Biochemist: A tryptophan on a strand of the target stands out in this site, a broad aromatic surface that a binder can cover. The target is an alpha galactosidase C-terminal beta sandwich domain-containing protein from unclassified Roseateles, and the binder is a 65-residue minibinder of three helices.
Target sequence: MRLAAPLIAGNDLSKMDAETLRFLTNKDVIAVDQDPLGKQGHRTLKEGDLEVWVRPLSGGEHAVVLFNRGKTPANIKVAWELLQLPVDQKADVKDLWSKKVTKNVSGSYGGKVAPHGVIMVRITPLR
Starting binder sequence: VSDREVRRALERFARNGPRKPSPADREAVNLLKLRLVMGLSDDPEVRRELAEAVRGLERAIERAQ

Predicted starting complex, target first:
């Protein structure tokens, strides 16, 4: 059975959940999924209900997911060490969903993650 | 998150339409997003179907404008 056919054939677009629509049309997420390096990500850190997932991408970039499986908000970060980057390496960080770019980041990146929530970013080393 | 869970999440959104998501619904959606972003699907057919869904949805949005 095709995953997507029921979403298109059986639904009025005006009735589709905004989150589902953003998921299915998100070009930045699709680009990460189809990155030509072809490597899978993996969980590089787990502290209780808090997880960090990292996927190497083409051009020395990384996709990172900060996942809070817990019931309370928590701060989660990825250290450059987990990306095999020097601590002083500058990078731009693009949030895959909000599209916000945080420029000139070094050392680590993170933030407060809602319960059952995620932060998902593409990290691009500068230079 | 397995390919079965990915399929179930997509089918749930297709059947139910808009409704208030539970915490379990939010986690299921985020697990689906995580599997996509991390490239964890072993099934190339699932990946192809998702790409086709994106293109079909983009075309439908264009027609609705």
């Amino acid at each position: 059975m095709r995953l997507a056919a029921p979403l298109i054939a059986g639904n009025d677009l005006s009735k589709m959940d905004a989150e589902t629509l953003r998921f299915l049309t998100n070009k930045d997420v699709i680009a990460v999924d189809q990155d030509p390096l072809g490597k899978q990500g993996h969980r590089t850190l787990k502290e209780g209900d808090l997880e960090v997932w990292v996927r190497p991408l083409s051009g020395g970039e990384h996709a990172v997911v900060l996942f809070n499986r817990g019931k309370t908000p928590a701060n989660i970060k990825v250290a450059w060490e987990l990306l095999q980057l020097p601590v002083d390496q500058k990078a731009d960080v693009k949030d895959l969903w909000s599209k916000k770019v945080t420029k000139n980041v070094s050392g680590s990146y993170g933030g407060k993650v809602a319960p059952h929530g995620v932060i998902m970013v593409r990290i691009t080393p500068l230079r | 998150v397995s390919d079965r869970e990915v399929r179930r999440a997509l089918e749930r959104f297709a059947r139910n339409g808009p409704r208030k998501p539970s915490p379990a619904d939010r986690e299921a959606v985020n697990l689906l997003k995580l599997r996509l972003v991390m490239g964890l699907s072993d099934d190339p057919e699932v990946r192809r179907e998702l790409a086709e869904a994106v293109r079909g949805l983009e075309r439908a949005i264009e027609r609705a404008q």
That tryptophan is Trp53. What does the starting design place around it?

Structural biologist: Binder residues Leu34 and Met38, on helix 2, and Leu40, in the loop after it, all lie against target Trp53. Further along helix 2, binder Glu27 forms a salt bridge with target Arg69, and binder Lys33 forms one with target Glu19. The structures and the outcomes we discuss are all computed; no one has measured binding here.

Biochemist: The first round pairs N16T, near the end of helix 1, with P21R, in the loop that follows. Is predicted binding to the target enhanced by the N16T, P21R variant?

Structural biologist: Yes, enhanced, according to the prediction, and this variant becomes the template. Neither Asn16 nor its replacement Thr16 keeps a lasting contact with the target. Pro21 had none either, but Arg21 forms a salt bridge with target Asp17. That new pairing of opposite charges may help, though the two replacements came together and the gain can't be assigned to one.

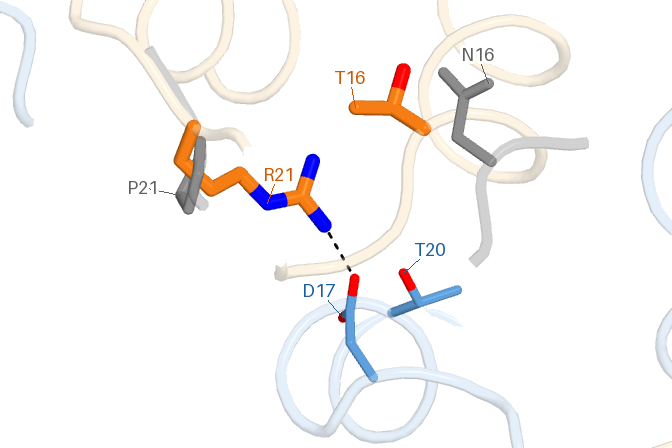
Close-up of N16T and P21R, with the old side chains gray, the new ones orange, and target residues Asp17 and Thr20 blue. In every panel, a dashed line is a polar contact in that particular model; only those that persist from model to model count as bonds in the text.

Biochemist: Next come two helix 3 replacements, R47S and A53L. Is this variant predicted to be a stronger or weaker binder than the template?

Structural biologist: Weaker, by prediction, so the template stays. Arg47 had a salt bridge with target Asp33; Ser47 has only hydrogen bonds, to Asp33 and, through its backbone, to Gln34. Leu53 does settle against target Ala4, Ile8 and Leu24, which Ala53 only brushed. Perhaps the extra greasy contact doesn't repay the lost charge pair. Elsewhere, binder Lys33 loses its contact with target Trp97.

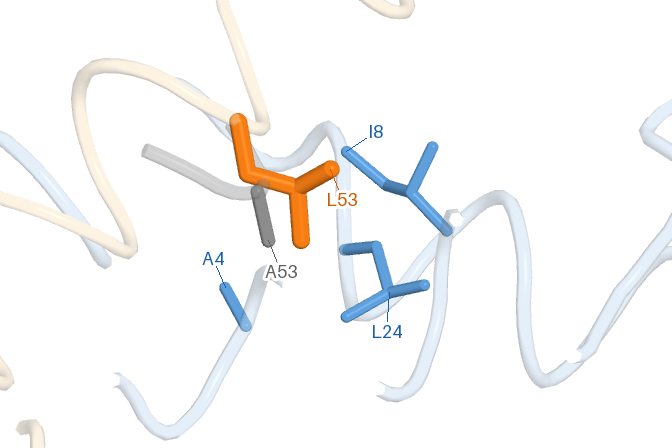
Close-up of A53L, with target residues Ala4, Ile8 and Leu24.

Biochemist: K33R changes helix 2 where it faces target Glu19 and Phe23, and L40P changes the loop beside Trp53. Does the pair reduce predicted binding?

Structural biologist: No, it increases it, and by a large margin in the prediction. This is the new template. Lys33 paired with target Glu19 and touched Phe23, Trp97 and Met120; in this model Arg33 rests only against Phe23. Leu40 lay against target Gln40 and Trp53, while Pro40 makes a backbone hydrogen bond to Gln40. The whole binder also shifts on the target. The listed contacts don't account for so large a gain.

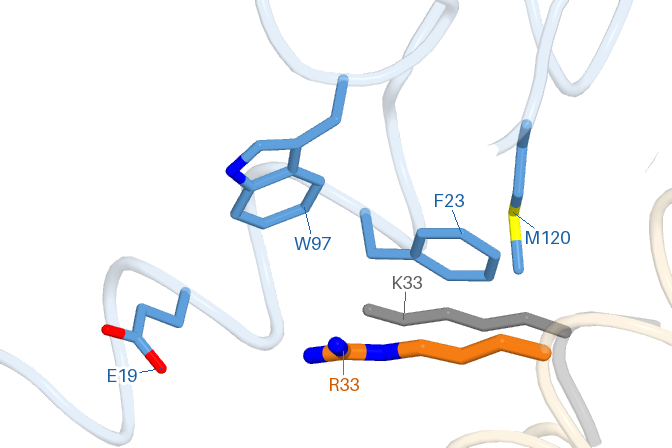
Close-up of K33R, with target residues Glu19, Phe23, Trp97 and Met120.

Biochemist: Now N30W on helix 2, near target His116, with V46I on helix 3. Does this variant retain less predicted affinity than the template?

Structural biologist: Yes, it is predicted to retain far less, and the template is kept. Asn30's side chain hydrogen-bonds to the backbone of target His116 and sits against Val118. Trp30 keeps the hydrogen bond but moves its contact to Phe67. Position 46 touches Trp53 either way. The binder shifts, and binder Glu27 loses its hydrogen bond to His116. Tryptophan's bulk is probably too much for this spot, although V46I came with it.

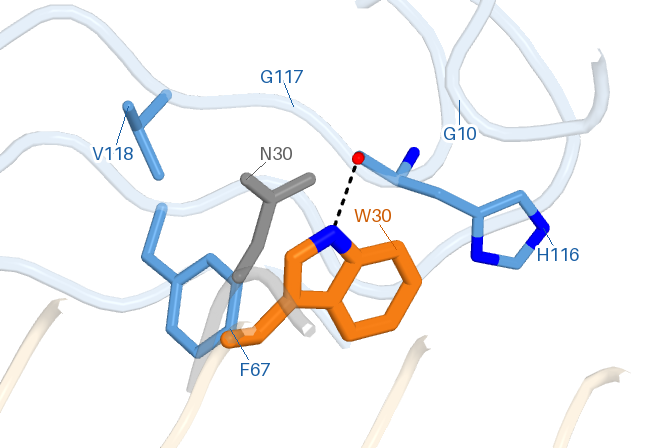
Close-up of N30W, with target residues Gly10, Phe67, His116, Gly117 and Val118.

Biochemist: P18A and R21Q both fall in the loop between helices 1 and 2. After these replacements, does predicted binding go down?

Structural biologist: No, it stays about level in the prediction, so the template is unchanged. Position 18 has no lasting target contact before or after. Arg21, which in the current template lies against target Met16, gives way to Gln21, which lies there too. A positive charge seems unnecessary beside an uncharged methionine.

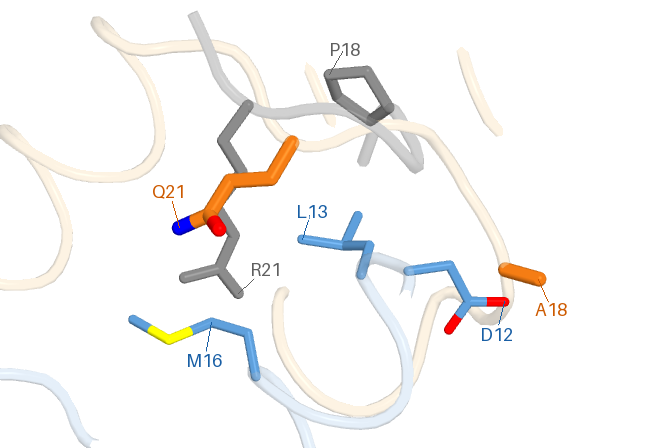
Close-up of P18A and R21Q, with target residues Asp12, Leu13 and Met16.

Biochemist: The next round joins R15P on helix 1 with R33G on helix 2. Is this variant predicted to be worse at binding than the template?

Structural biologist: Yes, worse, and the template stands. Arg15 only skimmed target Asp17, whereas Pro15 lies against Met16. Arg33 rested on target Phe23; Gly33 makes just slight contact with Phe23 and Met120. Glycine has no side chain to cover that surface, which may be part of the cost. Binder Leu36 also comes away from Phe23, and Val37 from Leu96. The two replacements can't be separated.

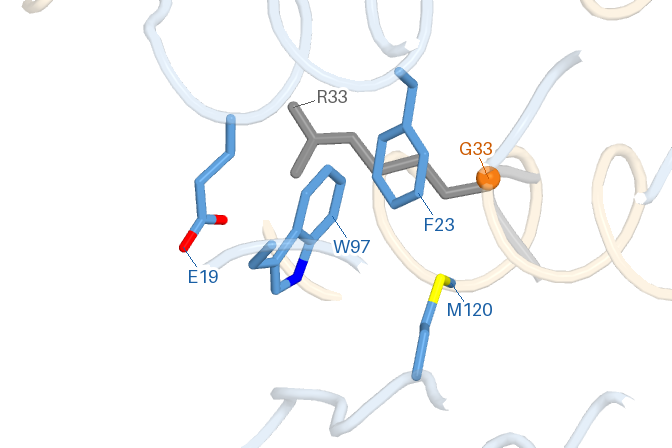
Close-up of R33G, with target residues Glu19, Phe23, Trp97 and Met120.

Biochemist: R19L sits in the first loop, and L34Y in the middle of helix 2, facing Trp53. Is predicted binding enhanced by this pair?

Structural biologist: No, it is strongly diminished in the prediction, and the template remains. Position 19 has no lasting contact in either form. Leu34 nestles among target Trp53, Val65 and Phe67, but Tyr34 holds on to Val65 alone. Binder Glu27 also loses its contacts with Phe67 and Arg69. A larger ring may fit poorly where leucine fitted, though R19L was present as well.

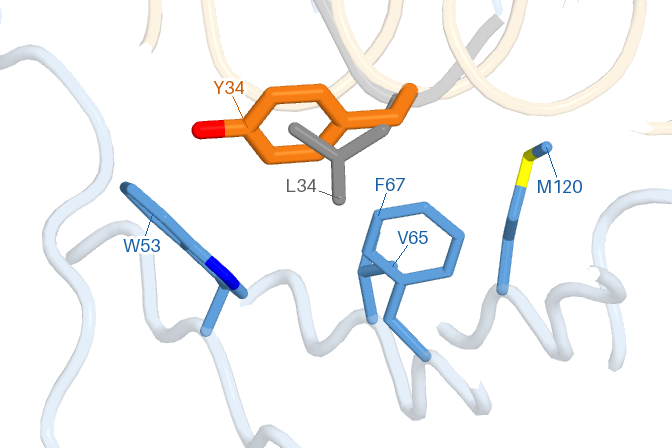
Close-up of L34Y, with target residues Trp53, Val65, Phe67 and Met120.

Biochemist: R21K keeps a positive charge in the first loop, while D42N removes a negative one in the loop before helix 3. Is the variant predicted to be stronger or weaker than the template?

Structural biologist: Weaker, and by a wide margin in the prediction; it isn't carried forward. Arg21 touched target Met16, but Lys21 makes no lasting contact. Asp42's backbone hydrogen bond to target Gln40 is gone with Asn42. The binder shifts, and binder Glu49 loses a salt bridge with target Arg43. Because Asp42 bonds through its backbone, the side-chain change doesn't directly explain that loss.

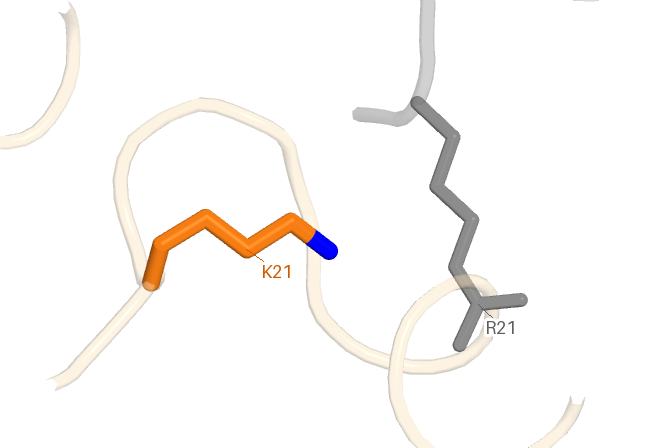
Close-up of R21K, with the old binder laid onto the new pose and no target residue close enough to be drawn.

Biochemist: F13Y on helix 1 now joins R21I in the nearby loop. Does this pair reduce predicted binding?

Structural biologist: No, it increases it in the prediction, and the variant becomes the template. Phe13 had no lasting target contact in the previous template, but Tyr13 lies against target Met16. Ile21 touches Met16 as Arg21 did. Two largely nonpolar surfaces now meet the methionine, which plausibly helps, but the replacements share the credit.

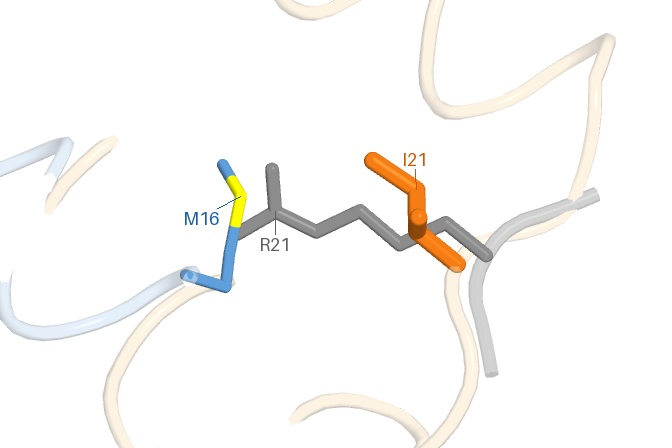
Close-up of R21I, with target residue Met16.

Biochemist: S41K and D42N are neighbors in the loop before helix 3. Does this variant retain less predicted affinity than the template?

Structural biologist: Yes, far less, as modelled, so the template holds. Residue 41 merely grazes target Gln40 as serine or as lysine. Asp42 gives up its backbone hydrogen bond to Gln40, and Asn42 is left with only a glancing touch. Binder Glu49 again loses its salt bridge with target Arg43, and that missing charge pair may explain part of the drop. D42N has now appeared in two poor pairs, but never alone.

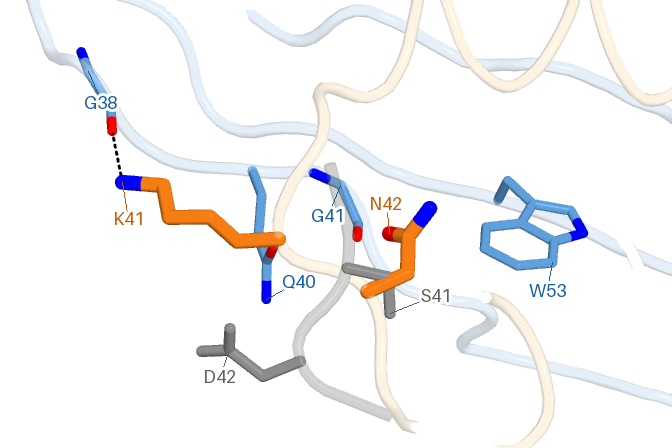
Close-up of S41K and D42N, with target residues Gly38, Gln40, Gly41 and Trp53.

Biochemist: Y13I and R33V put branched, nonpolar side chains on helices 1 and 2. After these replacements, does predicted binding go down?

Structural biologist: Yes, it goes down a long way in the prediction, and the template stays in place. Tyr13 covered target Met16; Ile13 only skims Asp17. Arg33, which in this template has a salt bridge with target Glu19 as well as contact with Phe23, becomes Val33, touching Phe23 and Met120. Valine can't pair with the glutamate's charge, a likely cost. Binder Glu27 also loses contact with His116.

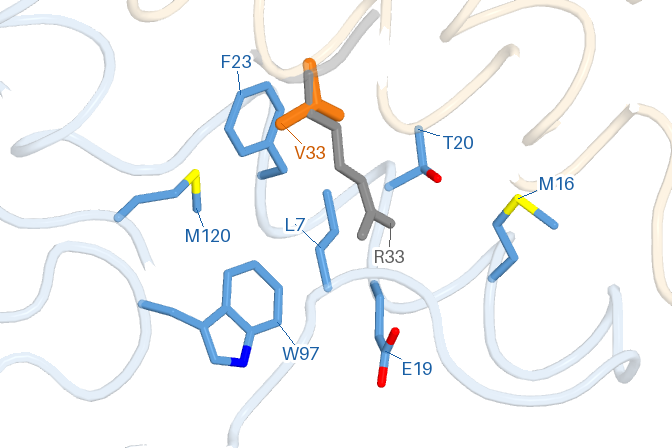
Close-up of R33V, with target residues Leu7, Met16, Glu19, Thr20, Phe23, Trp97 and Met120.

Biochemist: L10R and A14L lie one turn apart on helix 1, toward target Thr20. Is this variant predicted to bind worse than the template?

Structural biologist: Yes, much worse by prediction, and it is set aside. Leu10 lightly touches target Thr20 and Leu24; Arg10 lightly touches Phe23 and Leu24. Ala14 sits close against Met16, Asp17 and Thr20, while Leu14 keeps only Thr20. Leucine may be too large for that close fit. Binder Arg7 also loses its hydrogen bond to the backbone of Leu24. Which replacement costs more is unclear.

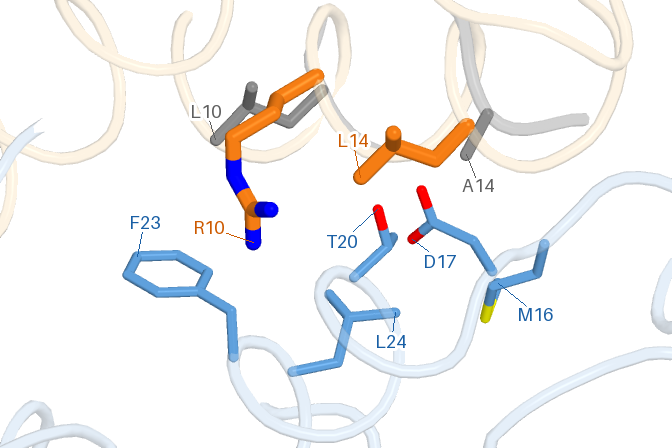
Close-up of L10R and A14L, with target residues Met16, Asp17, Thr20, Phe23 and Leu24.

Biochemist: K20E reverses a charge in the first loop, and L50Y places an aromatic ring on helix 3. Is predicted binding enhanced?

Structural biologist: No, it is essentially unaltered in the prediction, and the template is retained. Position 20 has no lasting target contact with either charge. Leu50 had none, and Tyr50 just grazes target Trp53. Both positions sit at or beyond the margin of the interface, which probably explains the small effect. Binder Arg33 gains hydrogen bonds to Thr20 and to the backbone of Met16, without a predicted benefit.

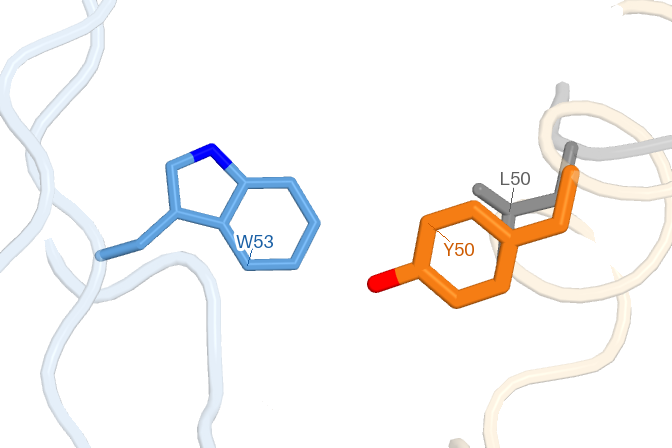
Close-up of L50Y, with target residue Trp53.

Biochemist: M38V is at the end of helix 2, over the target's strands, and E49D is on helix 3. Is this variant predicted to be stronger or weaker than the template?

Structural biologist: Weaker, on the prediction, so the template is kept. Met38 reaches across target Gly41, Trp53, Val54, Arg55, Ala63 and Val64. Val38 keeps the backbone hydrogen bond to Gly41 but otherwise rests only on Trp53. Glu49 pairs with Arg43 and Arg69, whereas Asp49 pairs with Arg69 alone, and binder Glu45 takes up Arg43. Both new side chains are shorter, which fits the lost reach.

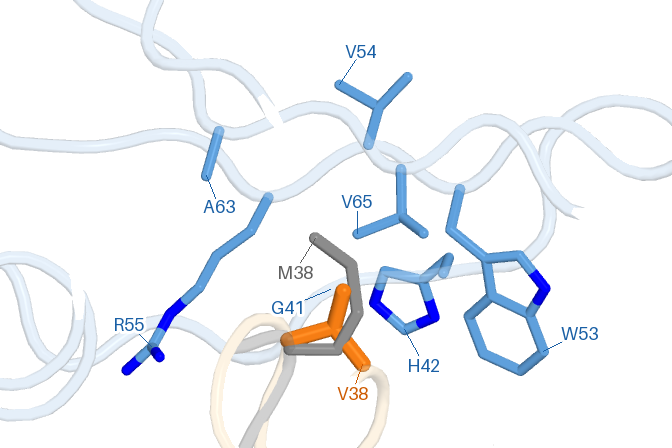
Close-up of M38V, with target residues Gly41, His42, Trp53, Val54, Arg55, Ala63 and Val65.

Biochemist: Y13K and I21R both place positive charges near target Met16. Does this pair reduce predicted binding?

Structural biologist: Yes, it reduces it greatly in the prediction, and the template remains. The model can't place this variant reliably on the target, so its new contacts can't be read. What is at stake is the cover that Tyr13 and Ile21 give Met16. Arg21 was acceptable in an earlier template beside Phe13, so suspicion leans toward Lys13, or toward two positive charges together.

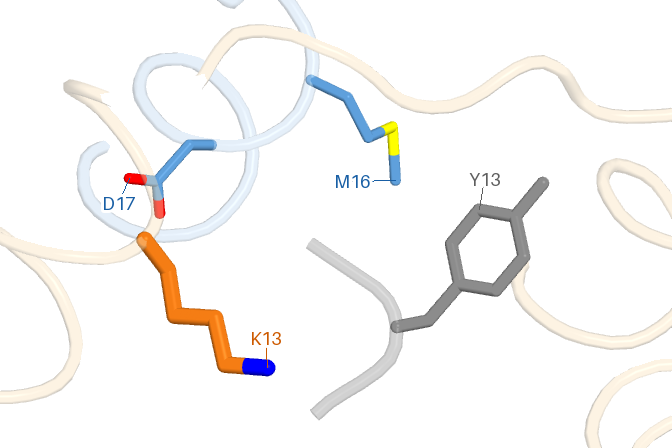
Close-up of Y13K, with the variant laid onto the earlier design's pose and target residues Met16 and Asp17.

Biochemist: A14G trims helix 1, and L34Y returns on helix 2 with a different partner. Does this variant retain less predicted affinity than the template?

Structural biologist: Yes, far less in the prediction, and nothing is carried forward. Gly14 only skims the surface that Ala14 sat against. Tyr34 this time still touches target Trp53, Val65 and Phe67, so its own contacts don't explain the fall. Binder Glu27 does lose its hydrogen bond to His116, and Glu49 its salt bridge with Arg43. Those lost polar links may matter more.

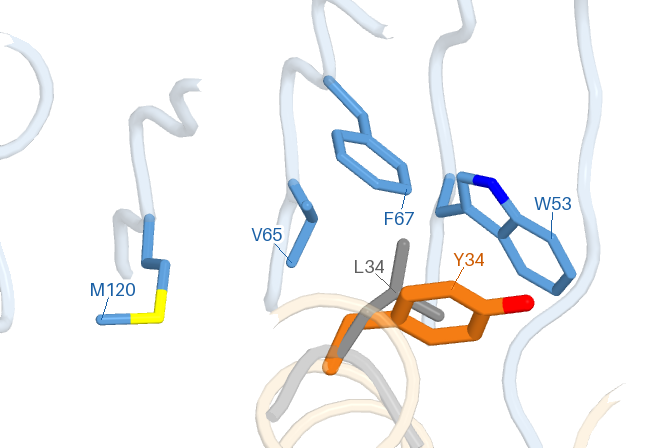
Close-up of L34Y, with target residues Trp53, Val65, Phe67 and Met120.

Biochemist: L34F tests a ring without tyrosine's hydroxyl, together with D42N. After these replacements, does predicted binding go down?

Structural biologist: Yes, it goes down sharply in the prediction, so the template stays. Phe34 touches target Trp53 and Phe67 but loses Val65. Asn42 only brushes Gln40, without Asp42's backbone hydrogen bond. The binder shifts, and Glu27 comes away from Phe67 and Arg69. Since phenylalanine has no hydroxyl, ring size is the likelier problem at position 34, but D42N blurs the reading.

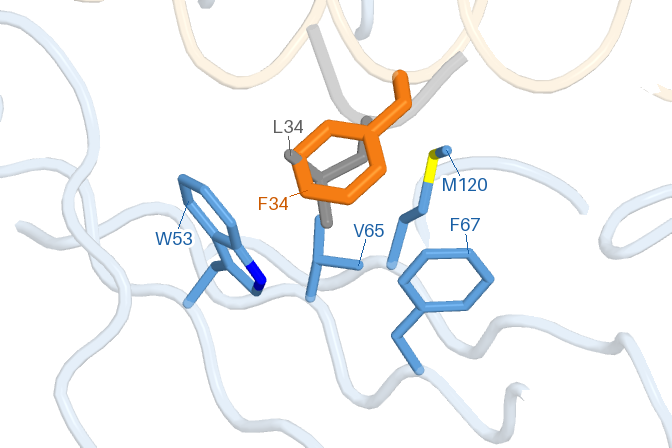
Close-up of L34F, with target residues Trp53, Val65, Phe67 and Met120.

Biochemist: L10N makes helix 1 more polar near target Leu24, and D42L makes the later loop greasier. Is this variant predicted to bind worse than the template?

Structural biologist: Yes, much worse by prediction, and the template is unchanged. Again, the model gives no trustworthy placement, so there are no new contacts to interpret. Leu10 had offered light contact with Thr20 and Leu24, and Asp42 its backbone hydrogen bond to Gln40. A polar asparagine may suit the neighborhood of Leu24 less well, but D42L could equally be responsible.

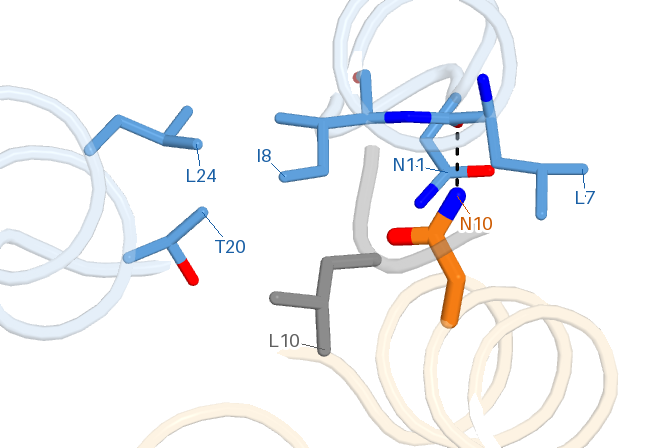
Close-up of L10N, with target residues Leu7, Ile8, Asn11, Thr20 and Leu24.

Biochemist: E27F and V37W put large aromatic side chains at two helix 2 positions. Is predicted binding enhanced?

Structural biologist: No, it is severely diminished in the prediction, and the template stands. This variant has no dependable placement either. Glu27 had a salt bridge with target Arg69 and a hydrogen bond to His116. Val37 had a backbone hydrogen bond to Arg55 and rested against Val65, Leu96 and Met120. Phenylalanine can't replace glutamate's charge, a probable loss, but the share due to Trp37 is unknown.

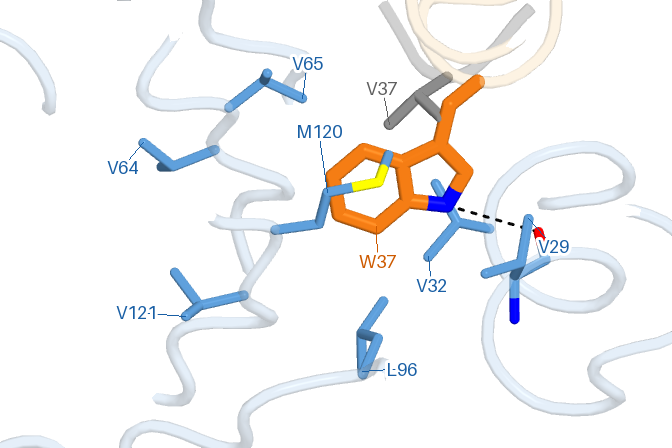
Close-up of V37W, with target residues Val29, Val32, Val64, Val65, Leu96, Met120 and Val121.

Biochemist: Which design is the overall best, then?

Structural biologist: It is the template set by F13Y and R21I, which also carries N16T, K33R and L40P. It is predicted to bind far better than the starting design.
Final binder sequence: VSDREVRRALERYARTGPRKISPADREAVNLLRLRLVMGPSDDPEVRRELAEAVRGLERAIERAQ

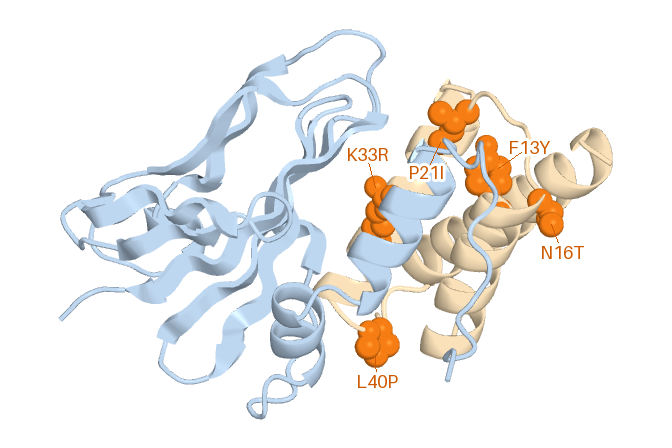
The whole final complex, with the target pale blue, the binder pale orange, and the side chains that differ from the start shown as orange spheres.

Biochemist: So what does this target want from a binder?

Structural biologist: The predictions favor a helix 2 that combines greasy and charged side chains. Leucine at 34 suits target Trp53, Val65 and Phe67; tyrosine and phenylalanine there appeared only in far weaker pairs. Long, flexible Met38 covers the strands better than valine appears to. Glu27 answers Arg69 and His116, Asn30 reaches the backbone of His116, and modest Val37 fits near Leu96.

At 33, a long positive side chain looks best, facing Glu19 and Phe23: arginine arrived with a large gain, while glycine and valine came with losses.

On helix 1 and its loop, Met16 favors Tyr13 and Ile21. Position 21 tolerated glutamine in place of arginine, but lysine came in a poor pair. Position 14 seems to want alanine, since both larger leucine and smaller glycine accompanied steep drops. Leucine looks preferable to arginine or asparagine at 10.

Biochemist: And what should be avoided?

Structural biologist: Avoid disturbing Asp42: every pair that changed it fell far, though it was never tested alone. Keep an acid of glutamate's length at 49 for Arg43 and Arg69. Be wary of bulky rings in the middle of helix 2, and of giving up charge pairs for extra greasy contact. Positions 18, 20 and 50 appear freer to change. Since the replacements came in pairs, these remain leanings, not proofs.